The surface this nanobody covers is a loop running from an acidic helix toward a strand, with a proline and a valine on display and a leucine from another loop close by. It belongs to a SprT-like domain-containing protein from Chloroflexota.

Target sequence: MQSPAGGWLSISSERGDDWLAEQLENLWEDRFQDTPRVNNVEIYFARPWKTRLGVISLIGNGHQTSIRINSLLCDSQVPDEICIVTVAHELVHYAHGFGSPLPRKFAHPHQGNVVSRELVLRGLSRELQYYRDWIADNWYPFYYSQMGHRRGRGHLRDVHRQPHARSAACHT

Starting nanobody: DVQLVESGGGLVQPGGSLRLSCAASESIFGRGQMAWYRQGPGEQRELVAVITRLGIIYYADSVKGRFTISRDNAKNMVYLLMSNLRPEDTAVYYCNRNTNSPWGQGTQVTVSS

Co-folded model of the target and the binder:
């Protein structure tokens, strides 16, 4: 029963870029129906940032939007809602003209809690509350468990051990 | 189901008008935005106009004020009314929801004296 192709065991405990793309499409169709998609939009797990869960960028002279999601969110220990709210947050930026060719609606992307209010208006208040609660209680303990031993602010994290610890993530 | 069928292209003089039509399958049309793209000779396909399911519209700068996109949700149809046509509007025109779906055959628009 073990053929070369059939010798794999599925690593079903992690989510991947295809799952992200599916969540983006679902959110756009269900919650962002008033937001035109006016360029090519890609989404993928990128880097294991300490304090950022997602980043949206306009590239390719405006022809491309890149939505990069923290690669630590691949791990199934992170609830799906954390990823989904992060993607929705970046879609709010897209709709407001940040990281997209759409007209800018505000001077700054995060002024006056505009993103949180938008998420609530779009029917994501329960998900947003869950996200906030989970982040407050779990994010930094989880981050340090995955990235290891670094807690120092003044200690060098350049050490020889840094790139080795988290190689099993969905990100390569 | 039939995926996408574009029609309404033809030969027209500069300053003229054409109305393009697109029949789309329910699976493509009913859940999201529809858009028109075009591809001129030797050029990459470019976005022309978008209309969301809720009727919010976006136009490329090159066609703003001259083209009008509309949709008929009851018939799963999207239209592009092109006015004051110029030679640089010559292209094969395609409808689609986005770049992830398969393309139809398109409809040729030629603006020439």

All structures and binding outcomes here come from a computer model, not from measurement. Numbering is sequential along each chain and follows no antibody scheme.

At the start, the binder's CDR2 residues V50, T52, I56 and Y58 gather around target P36, while framework L47 leans on target V38. Binder R31 and R97 form salt bridges with the acidic helix. Both chains have a Q33: the binder's hydrogen-bonds to the backbone of target R37, and the target's offers its own backbone to binder T52.

Problem: What happens when the starting design takes R53G/Y58F/N100Y, two substitutions in CDR2 and one in CDR3?

Solution: The candidate scores below the start, which remains the current lead. Binder F58 keeps the tyrosine's contacts with target P36, V38 and L102, and position 53 still only grazes target Q33. Y100 gains a hydrogen bond to the backbone of target V41, but binder R97 loses its salt bridge to target E29. That loss may outweigh the gain, though the three substitutions cannot be separated.

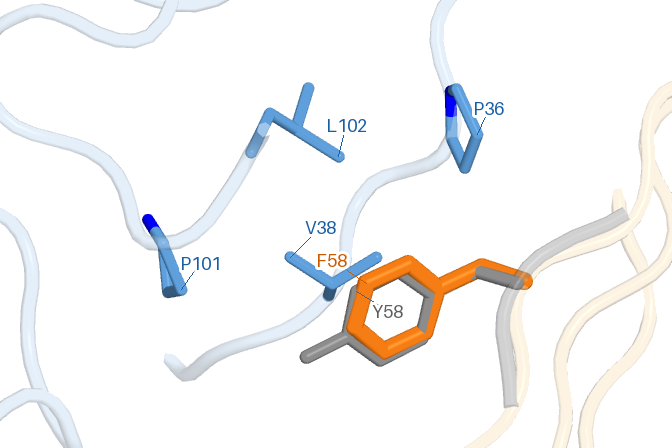
Y58F beside target P36, V38, P101 and L102, with the old side chain gray, the new one orange and target residues blue. The close-ups each come from a single predicted structure, whose polar contacts are dashed; the description keeps to bonds found in a majority of the models.

Problem: How does T99S, which removes a methyl group from CDR3, affect the design?

Solution: By the model, binding is about as likely as before, and the substitution is not kept. Serine hydrogen-bonds to target N40, which threonine only brushes. An exposed hydrogen bond may be worth little because it replaces bonds to water.

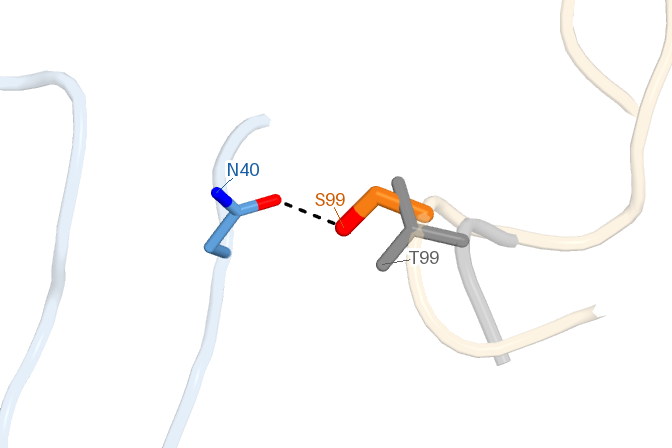
T99S next to target N40.

Problem: What follows from Y58R, which puts a charged side chain in CDR2?

Solution: This candidate is expected to be a far weaker binder and is dropped. Binder Y58 lies against target P36, V38 and L102, whereas the arginine variant has no reliably predicted position on the target. This nonpolar patch probably suits a broad ring much better than a flexible side chain whose charge is costly to bury.

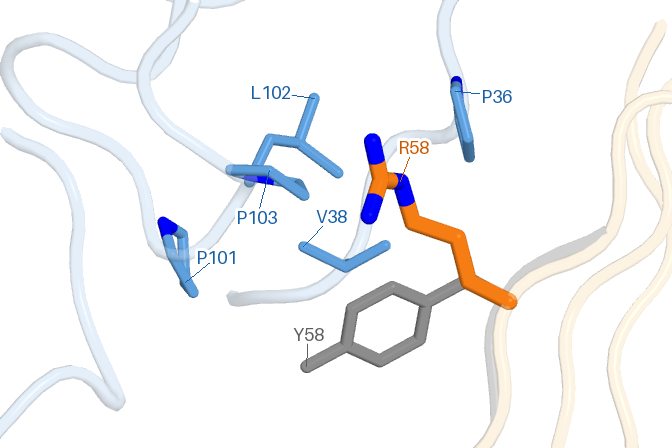
Y58R laid onto the earlier design's pose, with target P36, V38, P101, L102 and P103.

Problem: Where does R53S/I56V/N100R stand, with two smaller side chains in CDR2 and a new charge in CDR3?

Solution: It scores above the start and becomes the current lead. Binder N100 hardly reaches target R37, but R100 rests against target E25 and forms salt bridges with both E25 and E29. V56 preserves the packing on target D34 and P36, and S53 stays at the fringe of target Q33. Meanwhile, binder Q33 shifts its packing from target R37 to P36 and adds a hydrogen bond to the backbone of T35. Charge pairing with the helix is a plausible source of the gain, although N100R is not tested alone.

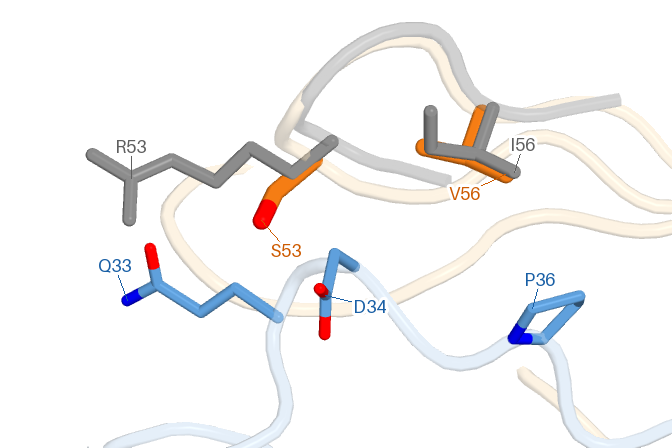
I56V and R53S with target Q33, D34 and P36.

Problem: Suppose I28L/N98D/T99I is added, altering CDR1 and CDR3. Which way does the prediction move?

Solution: The model finds this candidate more likely to bind, so all three substitutions carry forward. Binder position 28 has no lasting target contact before or after, D98 gives up the asparagine's packing on target R37, and I99 just reaches target N40. Binder Q33 resumes packing on target R37 and lets go of T35 and P36, while binder R100 now sits near the like charge of R37. These contacts do not explain the improvement.

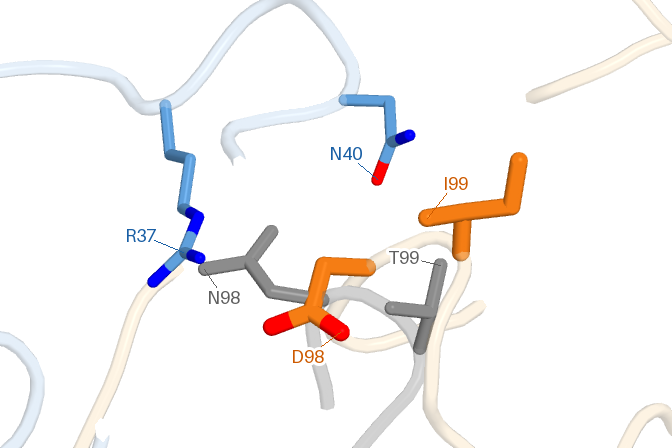
N98D and T99I with target R37 and N40.

Problem: What is the effect of I57T, a polar substitution in CDR2?

Solution: The candidate scores about level with the current lead, and I57 stays. Although its neighbors on both sides touch the target, binder position 57 makes no steady contact with either side chain, which probably accounts for the tolerance.

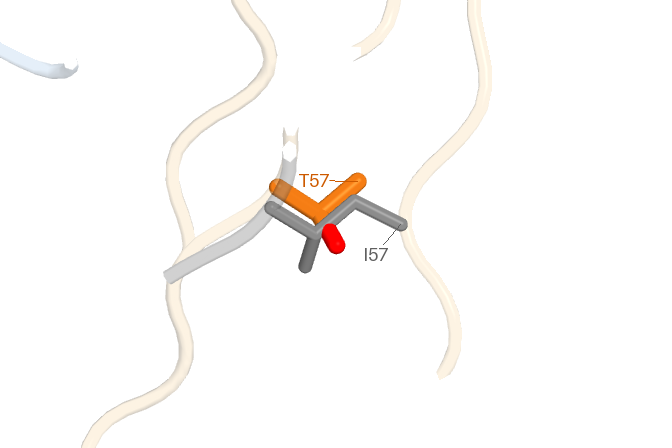
I57T, with no target residue near enough to draw.

Problem: How does the design respond to R31D/Q33T/R100N, across CDR1 and CDR3?

Solution: It is far less likely to bind, by the model, and the current lead stands. In the lead, binder R31 and R100 pair with target E29 and E25, and binder Q33 holds target R37. The candidate sits in a different pose: D31 forms a salt bridge with target R52 and a backbone hydrogen bond with H110, T33 lies against target T51, and N100 has no stable partner. Removing two positive charges and adding a negative one plausibly spoils the match to the acidic helix, though losing the glutamine may matter too.

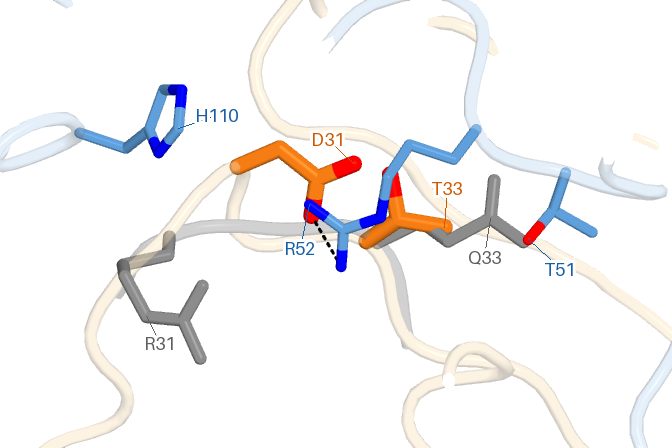
R31D and Q33T with target T51, R52 and H110, the old binder laid onto the new pose.

Problem: What about T52N/Y58S/R97G, in CDR2 and CDR3?

Solution: The candidate scores far below the current lead and is set aside. It replaces the binder's hydrogen-bond partner for the backbone of target Q33, its ring on target P36, V38 and L102, and an arginine paired with target E29. No trustworthy complex is predicted, and any of the three could be responsible.

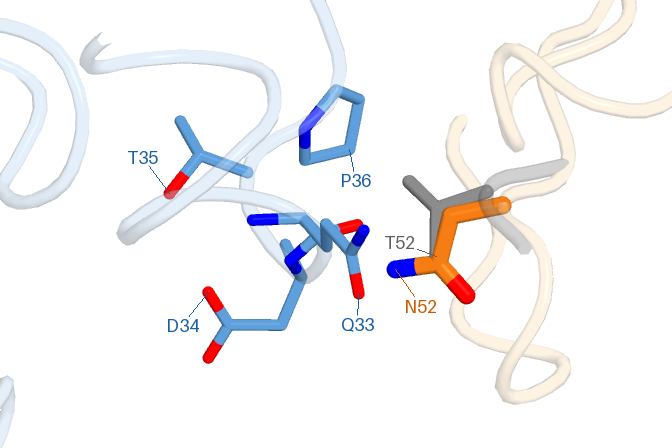
T52N laid onto the earlier design's pose, with target Q33, D34, T35 and P36.

Problem: How does Q33Y/S53G/L54V fare, with a larger side chain in CDR1 and two smaller ones in CDR2?

Solution: A much weaker binder is expected, so none is kept. In the current lead, binder Q33 both packs against target R37 and bonds to its backbone, L54 covers target Q33 and D34, and S53 is peripheral. The model cannot place the candidate with confidence. Tyrosine may not fit where glutamine does, and valine may lack leucine's reach, but neither idea is tested separately.

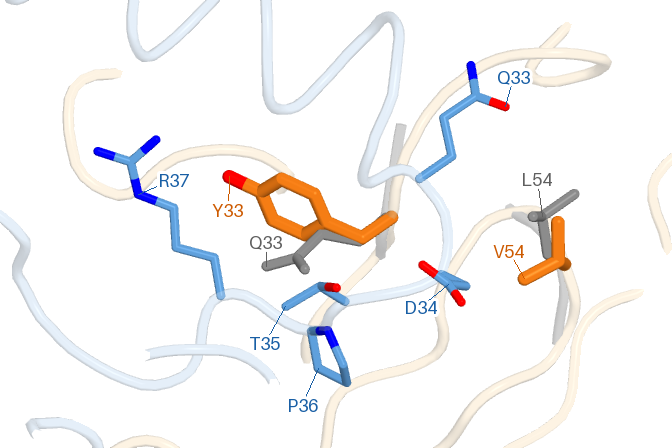
Q33Y and L54V laid onto the earlier design's pose, with target Q33, D34, T35, P36 and R37.

Problem: What does S101P do in CDR3?

Solution: It makes binding more likely, by the model, and joins the current lead. Neither serine nor proline here touches the target steadily, so contacts offer no explanation. Proline restricts the backbone and might help hold the loop carrying binder R100 in a useful shape.

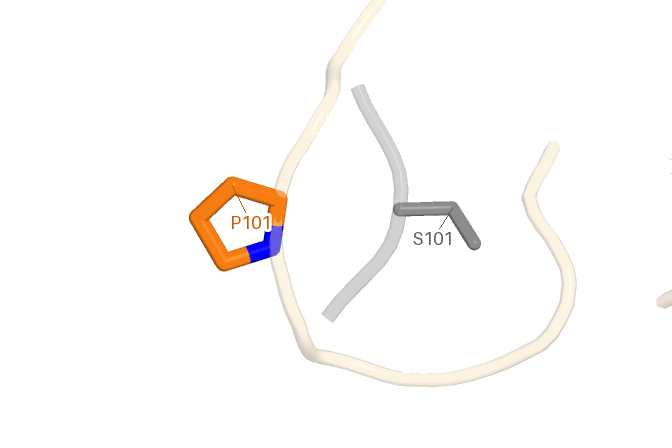
S101P, with no target residue close enough to show.

Problem: What happens with T52N on its own?

Solution: The candidate scores far below the current lead, which keeps its threonine. Binder T52 hydrogen-bonds to the backbone of target Q33 while pressing on P36, and with asparagine no dependable pose emerges. Polarity alone seems insufficient, perhaps because the longer amide cannot reproduce that geometry.

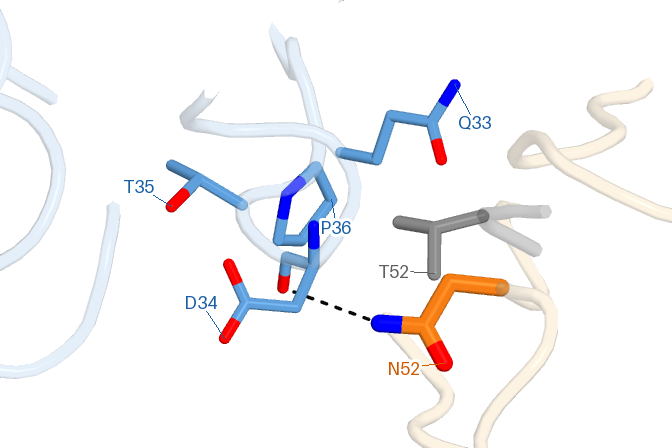
T52N with target Q33, D34, T35 and P36.

Problem: Where does T52L/Y58V/R100T leave the design?

Solution: It is much less likely to bind, by the model, and is discarded. The predicted placement is uncertain, so only the old contacts can guide us. Leucine's side chain cannot bond to the backbone of target Q33, valine offers less surface to target P36, V38 and L102, and threonine cannot form the salt bridge with target E25. Each may contribute.

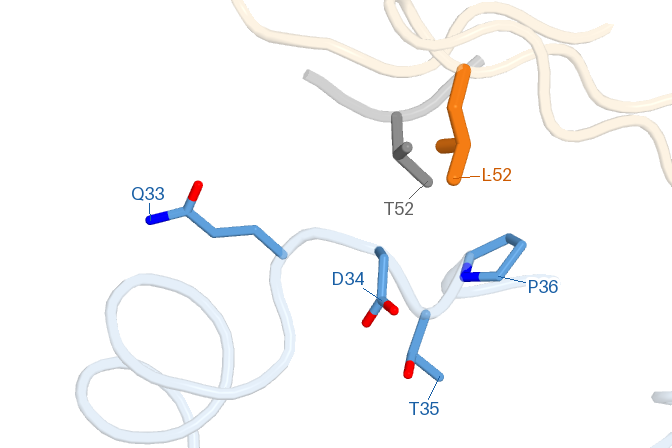
T52L alongside target Q33, D34, T35 and P36.

Problem: What comes of making three positions nonpolar with T52V/D98L/R100L?

Solution: The result is expected to be a far weaker binder, leaving the current lead in place. Binder V52 still meets target P36 but lacks the backbone hydrogen bond. L98 packs against target R37, and L100 only skims target N40, forfeiting the salt bridge to E25. Binder R31 and R97 pick up target E25, though R97 also comes near the positive target R37. The new contacts apparently fail to repay the losses.

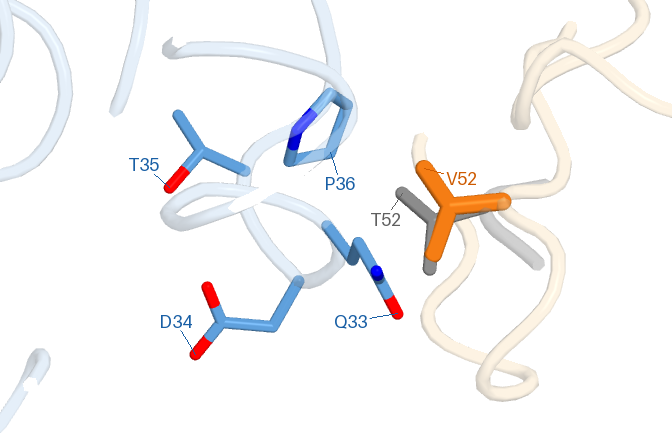
T52V near target Q33, D34, T35 and P36.

Problem: Isoleucine branches at the same carbon as threonine. How does T52I compare?

Solution: It scores far below the current lead and is not adopted. Binder I52 touches target D34 and P36 but makes no hydrogen bond to Q33. Its neighbors lose contacts too: V50 with target P36, L54 with target Q33, and V56 with target D34. The bulkier side chain may prop CDR2 away from the loop.

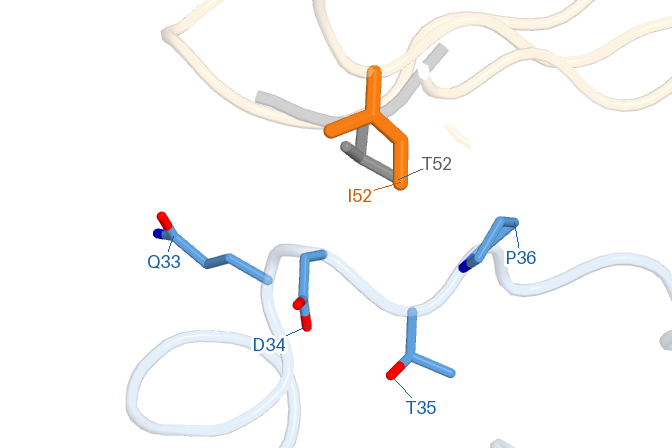
T52I facing target Q33, D34, T35 and P36.

Problem: What results from V50A/S53V/D98N, which reshapes CDR2 and restores an asparagine in CDR3?

Solution: By the model, this candidate is far less likely to bind, and the current lead holds. Binder A50 no longer reaches target P36, V53 now rests on target Q33, and position 98 remains in marginal contact with target R37. Thinner packing around the proline is a reasonable suspect, though V50A is not isolated.

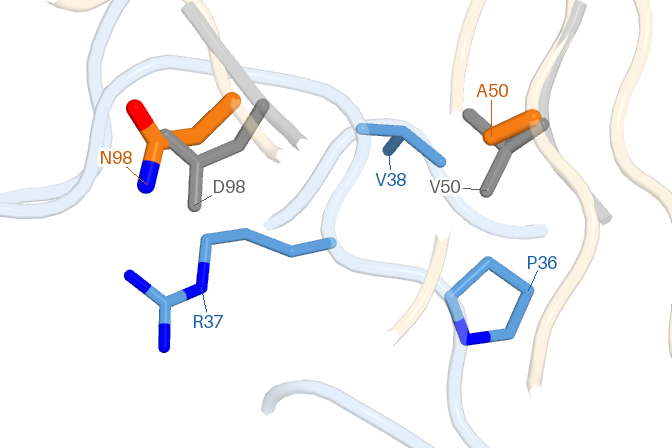
V50A and D98N with target P36, R37 and V38.

The best design overall carries I28L/R53S/I56V/N98D/T99I/N100R/S101P. Its interface is confidently modelled, and it is expected to be a far stronger binder than the start.

Final sequence: DVQLVESGGGLVQPGGSLRLSCAASESLFGRGQMAWYRQGPGEQRELVAVITSLGVIYYADSVKGRFTISRDNAKNMVYLLMSNLRPEDTAVYYCNRDIRPPWGQGTQVTVSS

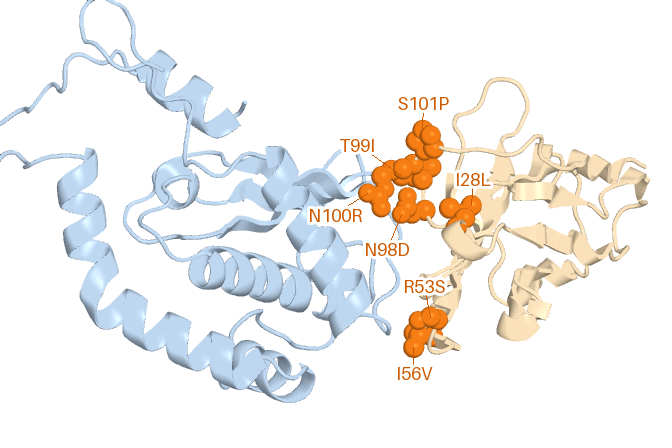
The whole final complex, with the target pale blue, the binder pale orange and side chains that differ from the start as orange spheres.

The predictions favor a binder that fits closely around target P36 and V38, using aliphatic side chains at binder positions 47, 50, 54 and 56 and tyrosine at 58. They favor holding the target loop's backbone through binder Q33 and especially T52, where a compact side chain with a hydroxyl appears important. Toward the acidic helix they favor arginines, with binder R31, R97 and R100 meeting target D30, E29 and E25, respectively. Binder I99 packs against target N40, and proline at 101 helps without a steady contact.

The clearest things the predictions disfavor are asparagine or isoleucine at binder position 52 and arginine at 58, each tested alone. On the weaker evidence of combined substitutions, they also argue against shrinking binder positions 50, 54 or 58, replacing binder Q33, or removing the arginines that face the helix.